Student: The target is a DUF2283 domain-containing protein from Nitrososphaerota incertae sedis: MEEAVRKLRIMGAYAHYDDEADTLYIHIGDREAREAVEIEEGVIIDLDKEGEIAGITITGIKQRIKT

The starting nanobody, numbered sequentially, is: QVKLQESGGGLVQPGGSLRLSCASSVPLFSFLLMGWYRQAPGKQRELVAGINRVGSTNYADSVKGRFTISRDDAKNTVFLQMNSLTTEDTAVYYCNAKAWEGPRFEQYWGQGTQVTVSS

Structure prediction before any mutation:
Amino acid sequence: MEEAVRKLRIMGAYAHYDDEADTLYIHIGDREAREAVEIEEGVIIDLDKEGEIAGITITGIKQRIKT
Amino acid sequence: QVKLQESGGGLVQPGGSLRLSCASSVPLFSFLLMGWYRQAPGKQRELVAGINRVGSTNYADSVKGRFTISRDDAKNTVFLQMNSLTTEDTAVYYCNAKAWEGPRFEQYWGQGTQVTVSS
């Protein structure tokens, strides 16, 4: 986990956890989102105009880390 | 500049309904999440409902089944339909939007609209 976060920061990624919504937001570089796709329940990928990943949204974080 | 404008608040009797609107000066897709918070006198602000870019919604337990959030991307507007209102729903309701501004996670707030549920 910490190594993955370190790699994201090297790529210019930023993360924010919203405690009230229990949601993790990840923003990759200066890419602008033009499309969003839910690839599985509570996991959303933002894509830029070139189809590259611009961001990731993960809901239900507390439920995911209990086990 | 991002501007959020609420409307639709007012006085209503218990059991009644109201529909709040939040108009955005920018396309709704610019935001990761839009939603509604409320704050009653002497209480902390609480999240009421949210809706994300893919249309997935979330609600506070106290409003589930009575409130419905929706969005109209063509009108840059988010709605909160409030049914079966009780005096416990009396509060100032604030529109909120969350977005990345470069490396910063930003929030934008409307001015608030008063909802009063009273006989």
């Amino acid at each position: 986990m910490e190594e993955a976060v370190r790699k994201l920061r090297i790529m210019g990624a930023y993360a924010h956890y919203d405690d009230e919504a229990d949601t993790l937001y990840i923003h990759i570089g200066d890419r602008e989102a033009r499309e969003a796709v839910e690839i599985e329940e509570g996991v959303i990928i933002d894509l830029d105009k070139e189809g590259e990943i611009a961001g990731i949204t993960i809901t239900g974080i507390k439920q995911r880390i209990k086990t | 500049q991002v501007k959020l404008q609420e409307s639709g608040g007012g006085l209503v009797q218990p059991g009644g309904s109201l529909r709040l609107s939040c108009a955005s000066s920018v396309p709704l897709f610019s935001f990761l999440l839009m939603g509604w918070y409320r704050q009653a006198p002497g209480k902390q602000r609480e999240l009421v409902a949210g809706i994300n870019r893919v249309g997935s919604t979330n609600y506070a337990d106290s409003v589930k089944g009575r409130f419905t959030i929706s969005r109209d991307d063509a009108k840059n507007t988010v709605f909160l339909q409030m049914n079966s209102l009780t005096t416990e729903d009396t509060a100032v309701y604030y529109c909120n939007a969350k977005a990345w501004e470069g490396p910063r996670f930003e929030q934008y707030w409307g001015q608030g609209t008063q909802v009063t549920v009273s006989s």

Tutor: All structures and binding effects here are model predictions, so experiments might show something different.

Student: What does F29W do in the binder's CDR1?

Tutor: Predicted binding is improved, making this the running best. Like phenylalanine, tryptophan lies against target A33, R34, E35 and A36, but its ring NH adds a hydrogen bond to the A33 backbone, which probably helps. Elsewhere, binder W100 trades some packing for a hydrogen bond to target H27.

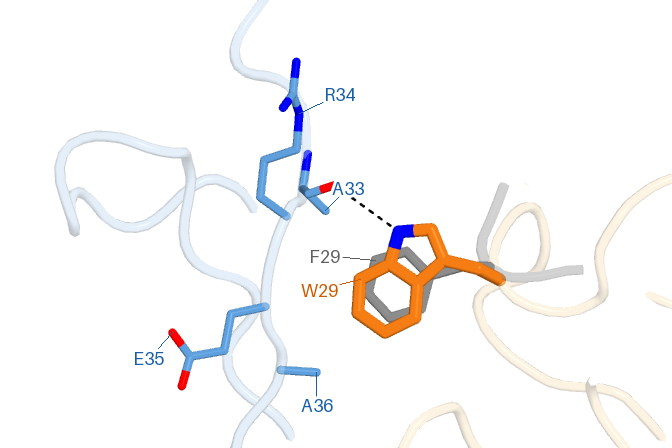
F29W beside target A33, R34, E35 and A36, with the old side chain gray, the new one orange and target residues blue. Here and below, any dashes link polar atoms that lie close in one sampled model; the text follows the consensus of the predictions, so the two can differ.

Student: And W100F, in CDR3?

Tutor: That variant ranks far lower. Phenylalanine keeps contact with target Y14 and H27 and adds Y25, but cannot donate the hydrogen bond to H27. Binder F105 also loses target Y14 and A15, suggesting that tryptophan supports its neighbours.

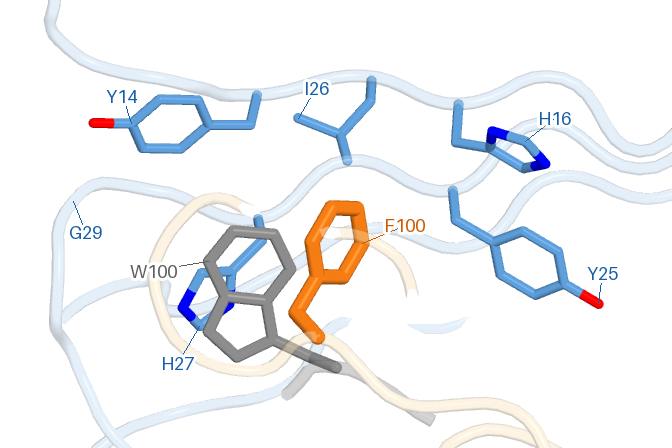
W100F with target Y14, Y25 and H27.

Student: What about R53T, in CDR2?

Tutor: It brings a large predicted loss. Arginine touches target A36 and forms a salt bridge with D46, which short, neutral threonine cannot do. The variant has no reliable placement on the target, so that explanation is an inference.

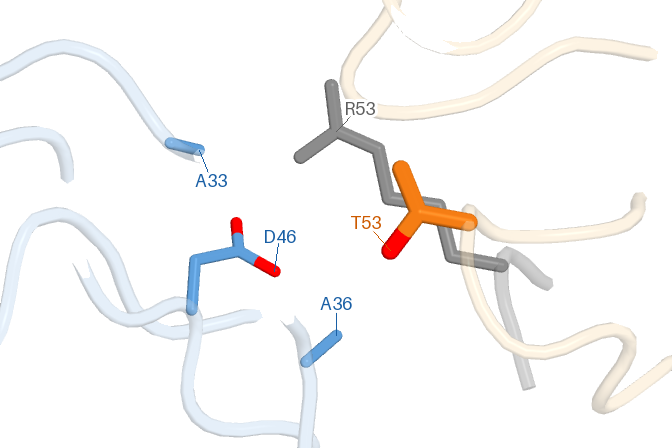
R53T with target A33, A36 and D46.

Student: How does L32G fare in CDR1?

Tutor: The modelled interaction gets much weaker. Leucine rests against target Y25, whereas glycine has no side chain and makes no lasting contact. Binder L33 now reaches Y25, apparently without compensating, and W100's hydrogen bond disappears.

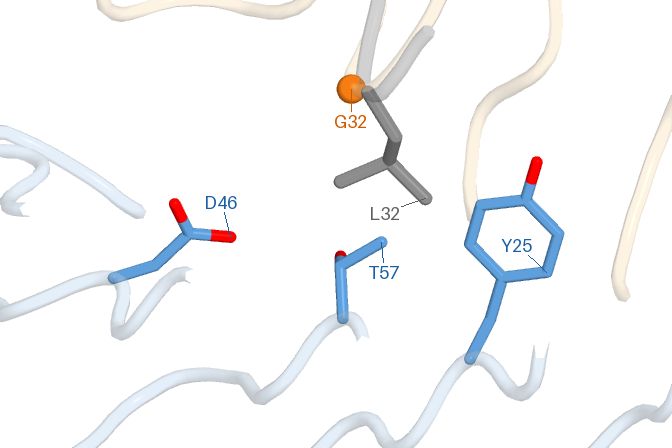
L32G with target Y25, D46 and T57.

Student: What happens with N52H, in CDR2?

Tutor: It ranks lower. Both side chains touch target I44, but binder S56 loses its hydrogen bond to target E38. The bulkier ring may fit less comfortably here.

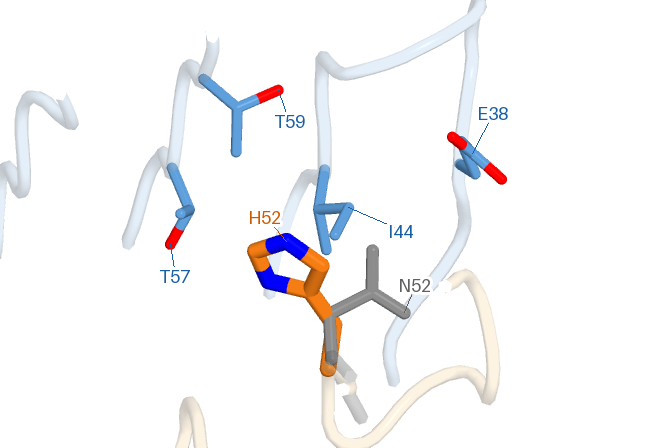
N52H with target E38 and I44.

Student: And W100S?

Tutor: This is expected to be a much weaker binder. Serine only grazes target H27, giving up the hydrogen bond and the Y14 contact. Its hydroxyl seems no substitute for a broad ring against these aromatic residues.

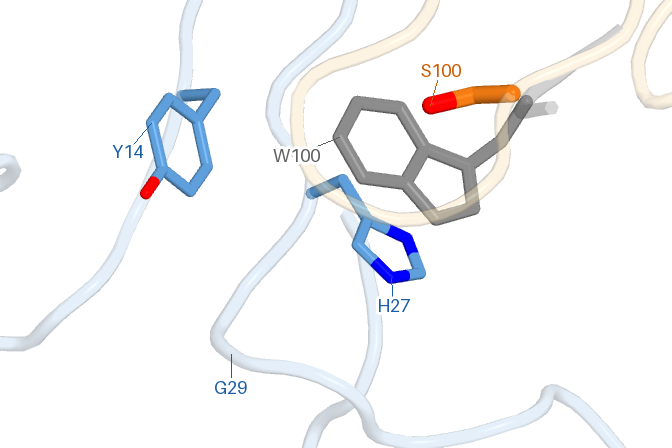
W100S with target Y14 and H27.

Student: What does R53S give?

Tutor: Predicted binding is sharply reduced, and the binder's position is again uncertain. Like threonine, serine lacks the length and charge to pair with target D46, which suggests that the salt bridge is an anchor.

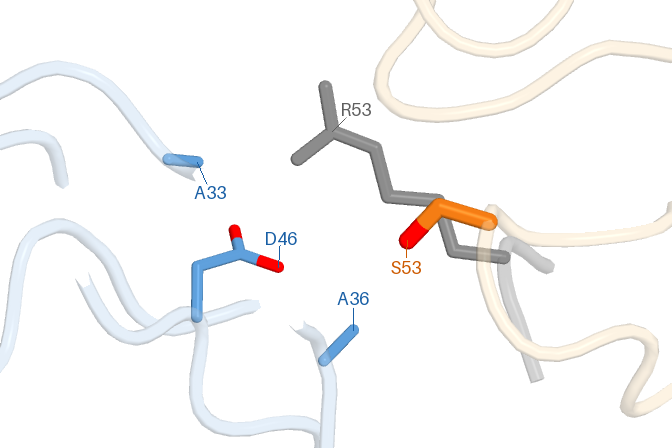
R53S with target A33, A36 and D46.

Student: How about S56R, in CDR2?

Tutor: It ranks far lower. Serine's hydrogen bond to target E38 becomes a salt bridge, while binder W29 loses its packing against target A33. These contacts hardly explain so large a drop, but they show that a new charge pair guarantees nothing.

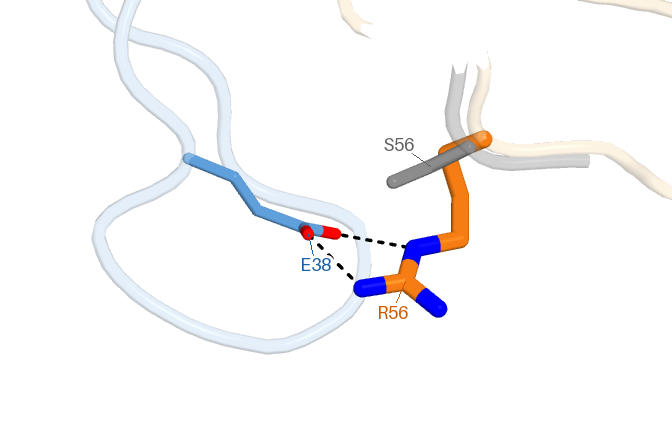
S56R with target E38.

Student: And N58I, also in CDR2?

Tutor: That is a predicted gain, and it joins F29W in the running best. Asparagine has no consistent partner, whereas isoleucine meets target T59, whose methyl group plausibly suits a nonpolar neighbour. Binder L33 also picks up target Y25.

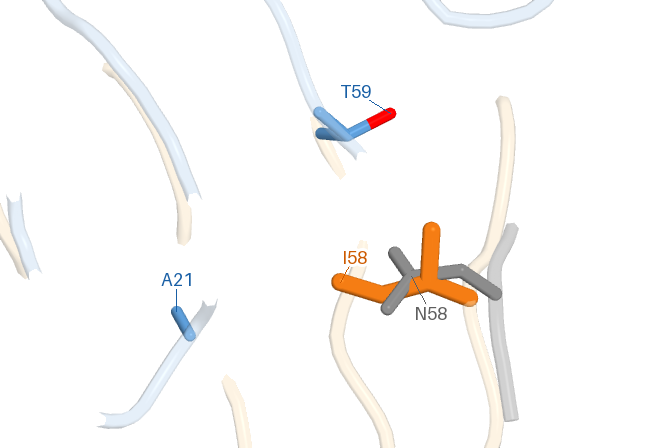
N58I with target A21 and T59.

Student: What comes of L33F, in CDR1?

Tutor: The modelled interaction becomes far weaker. Leucine sits against target Y25, but phenylalanine scarcely reaches it, and binder I58 loses target T59. The rigid ring may be the wrong shape for this spot.

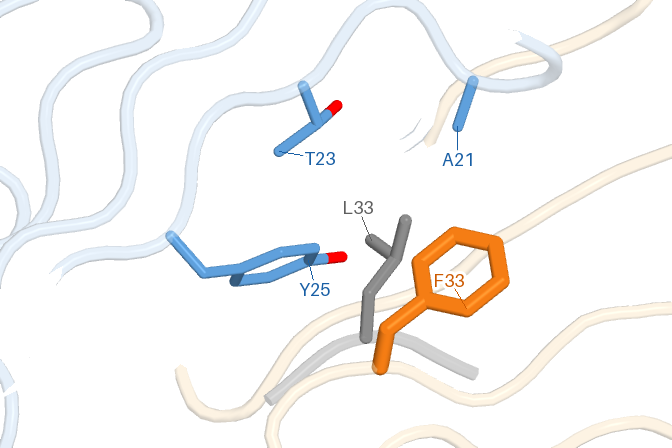
L33F with target A21, T23 and Y25.

Student: What about W29N?

Tutor: Predicted binding is greatly reduced. Asparagine keeps neither the packing along target A33 to A36 nor the backbone hydrogen bond. It can donate such bonds, but probably lacks the reach and surface needed here.

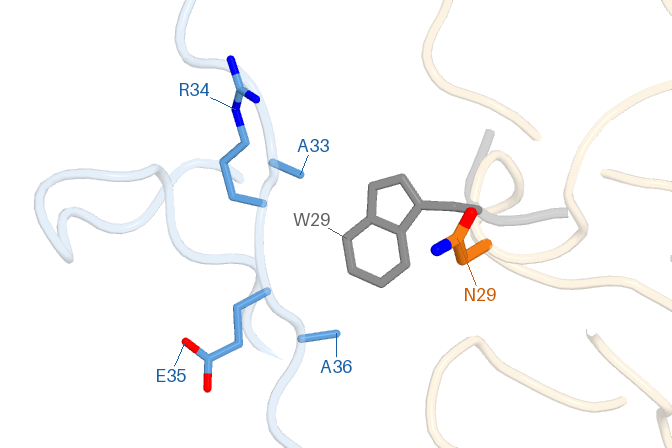
W29N with target A33, R34, E35 and A36.

Student: And V54R, in CDR2?

Tutor: It gives a large predicted loss. Valine nestles against target A36, V37 and I44, a nonpolar patch that would probably suit a long, charged side chain poorly. No dependable binding arrangement emerges, so arginine's contacts are unknown.

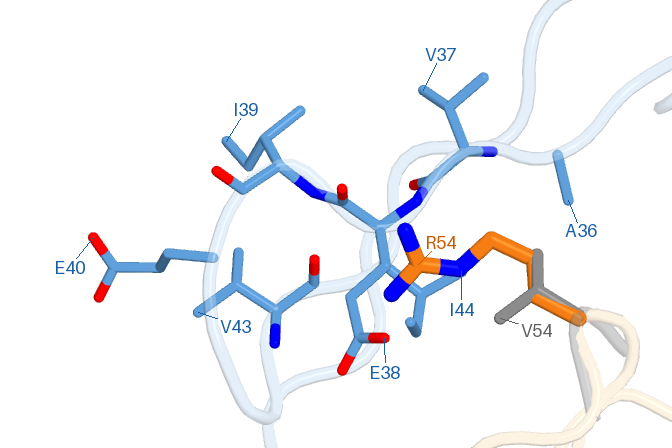
V54R, laid onto the earlier design's pose, with target A36, V37 and I44.

Student: How does N52S do?

Tutor: It is expected to be a stronger binder and becomes the running best, retaining F29W and N58I. Serine still touches target I44. Binder S56 loses its bond to target E38, just as with N52H, so that loss cannot explain the opposite outcomes. Size might, since the smaller side chain ranks higher and the larger one lower.

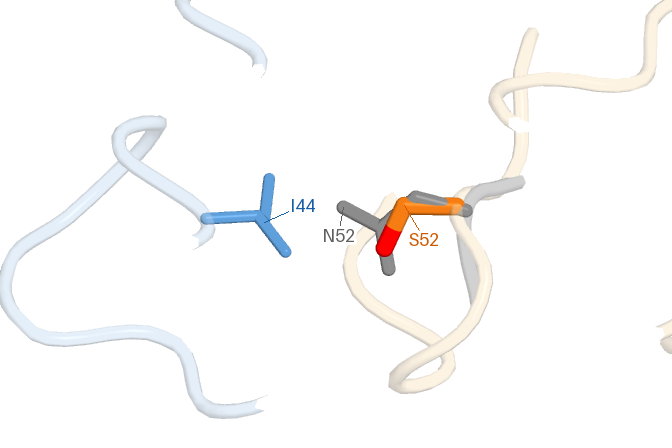
N52S with target I44.

Student: What does W100F do on this background?

Tutor: It ranks lower, though less steeply than before. Phenylalanine touches target Y14, A15, Y25 and H27, yet the hydrogen bond to H27 goes, and binder F105 loses target Y14, A15 and I26. Wider contact at one position need not help the whole loop.

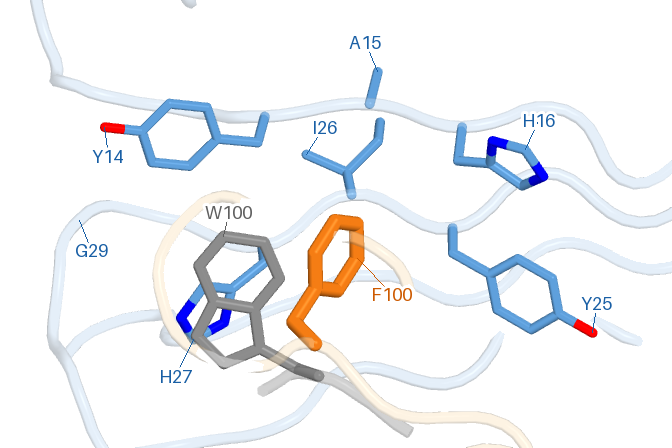
W100F with target Y14, A15, Y25 and H27.

Student: And W100H?

Tutor: The modelled interaction gets much weaker. Histidine touches only target H27 and, despite its ring NH, makes no hydrogen bond there. Binder F105 again loses target Y14 and A15. Tryptophan seems to offer both the size and a well-placed donor.

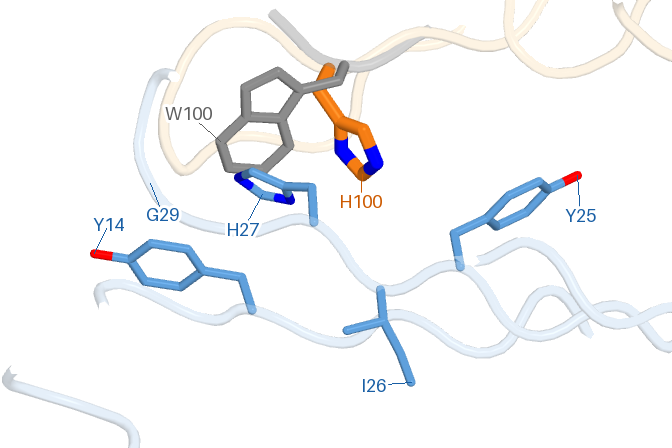
W100H with target Y14 and H27.

Student: What about P103L, in CDR3?

Tutor: Predicted binding is reduced. Leucine keeps proline's contact with target Y14, but binder W100 loses its hydrogen bond and F105 loses Y14. Proline restricts the backbone, so it may hold the loop in a useful shape.

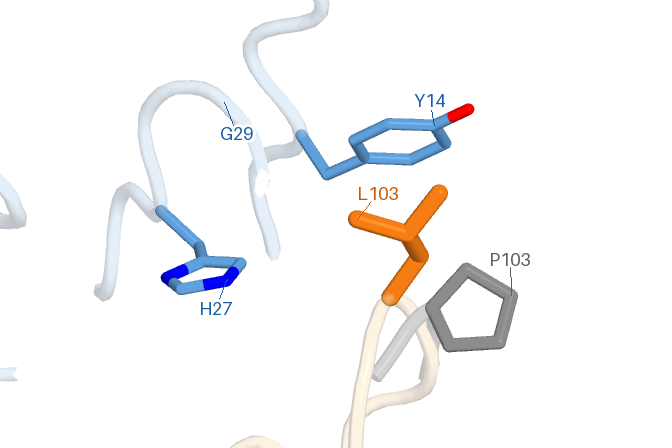
P103L with target Y14, H27 and G29.

Student: Which design comes out on top?

Tutor: The one combining F29W, N52S and N58I, which ranks far above the start and has a confidently predicted interface: QVKLQESGGGLVQPGGSLRLSCASSVPLWSFLLMGWYRQAPGKQRELVAGISRVGSTIYADSVKGRFTISRDDAKNTVFLQMNSLTTEDTAVYYCNAKAWEGPRFEQYWGQGTQVTVSS

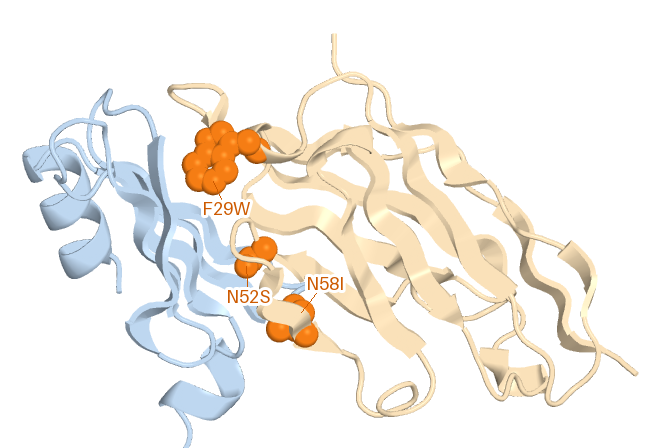
The final complex, with the target pale blue, the binder pale orange and side chains that differ from the start as orange spheres.

Student: So what does this target want from a binder?

Tutor: The predictions favor tryptophan at binder position 29, covering target A33 to A36, and at 100, against target Y14 and H27, each donating a hydrogen bond. They favor leucines at 32 and 33 against target Y25, and proline at 103. In CDR2, they prefer small serine at 52 and nonpolar valine at 54 beside target I44, arginine at 53 for target D46, and isoleucine at 58 for target T59.

Binder F105 spans the target's strands from Y14 to H16 and Y25 to H27, while binder R45 and K98 pair with target E20 and D18, though no variant tests these positions.

The predictions argue against shrinking either tryptophan, stripping the side chain from 32, removing the charge at 53, putting larger rings at 33 or 52, swapping proline for leucine at 103, or placing arginine at 54 or 56.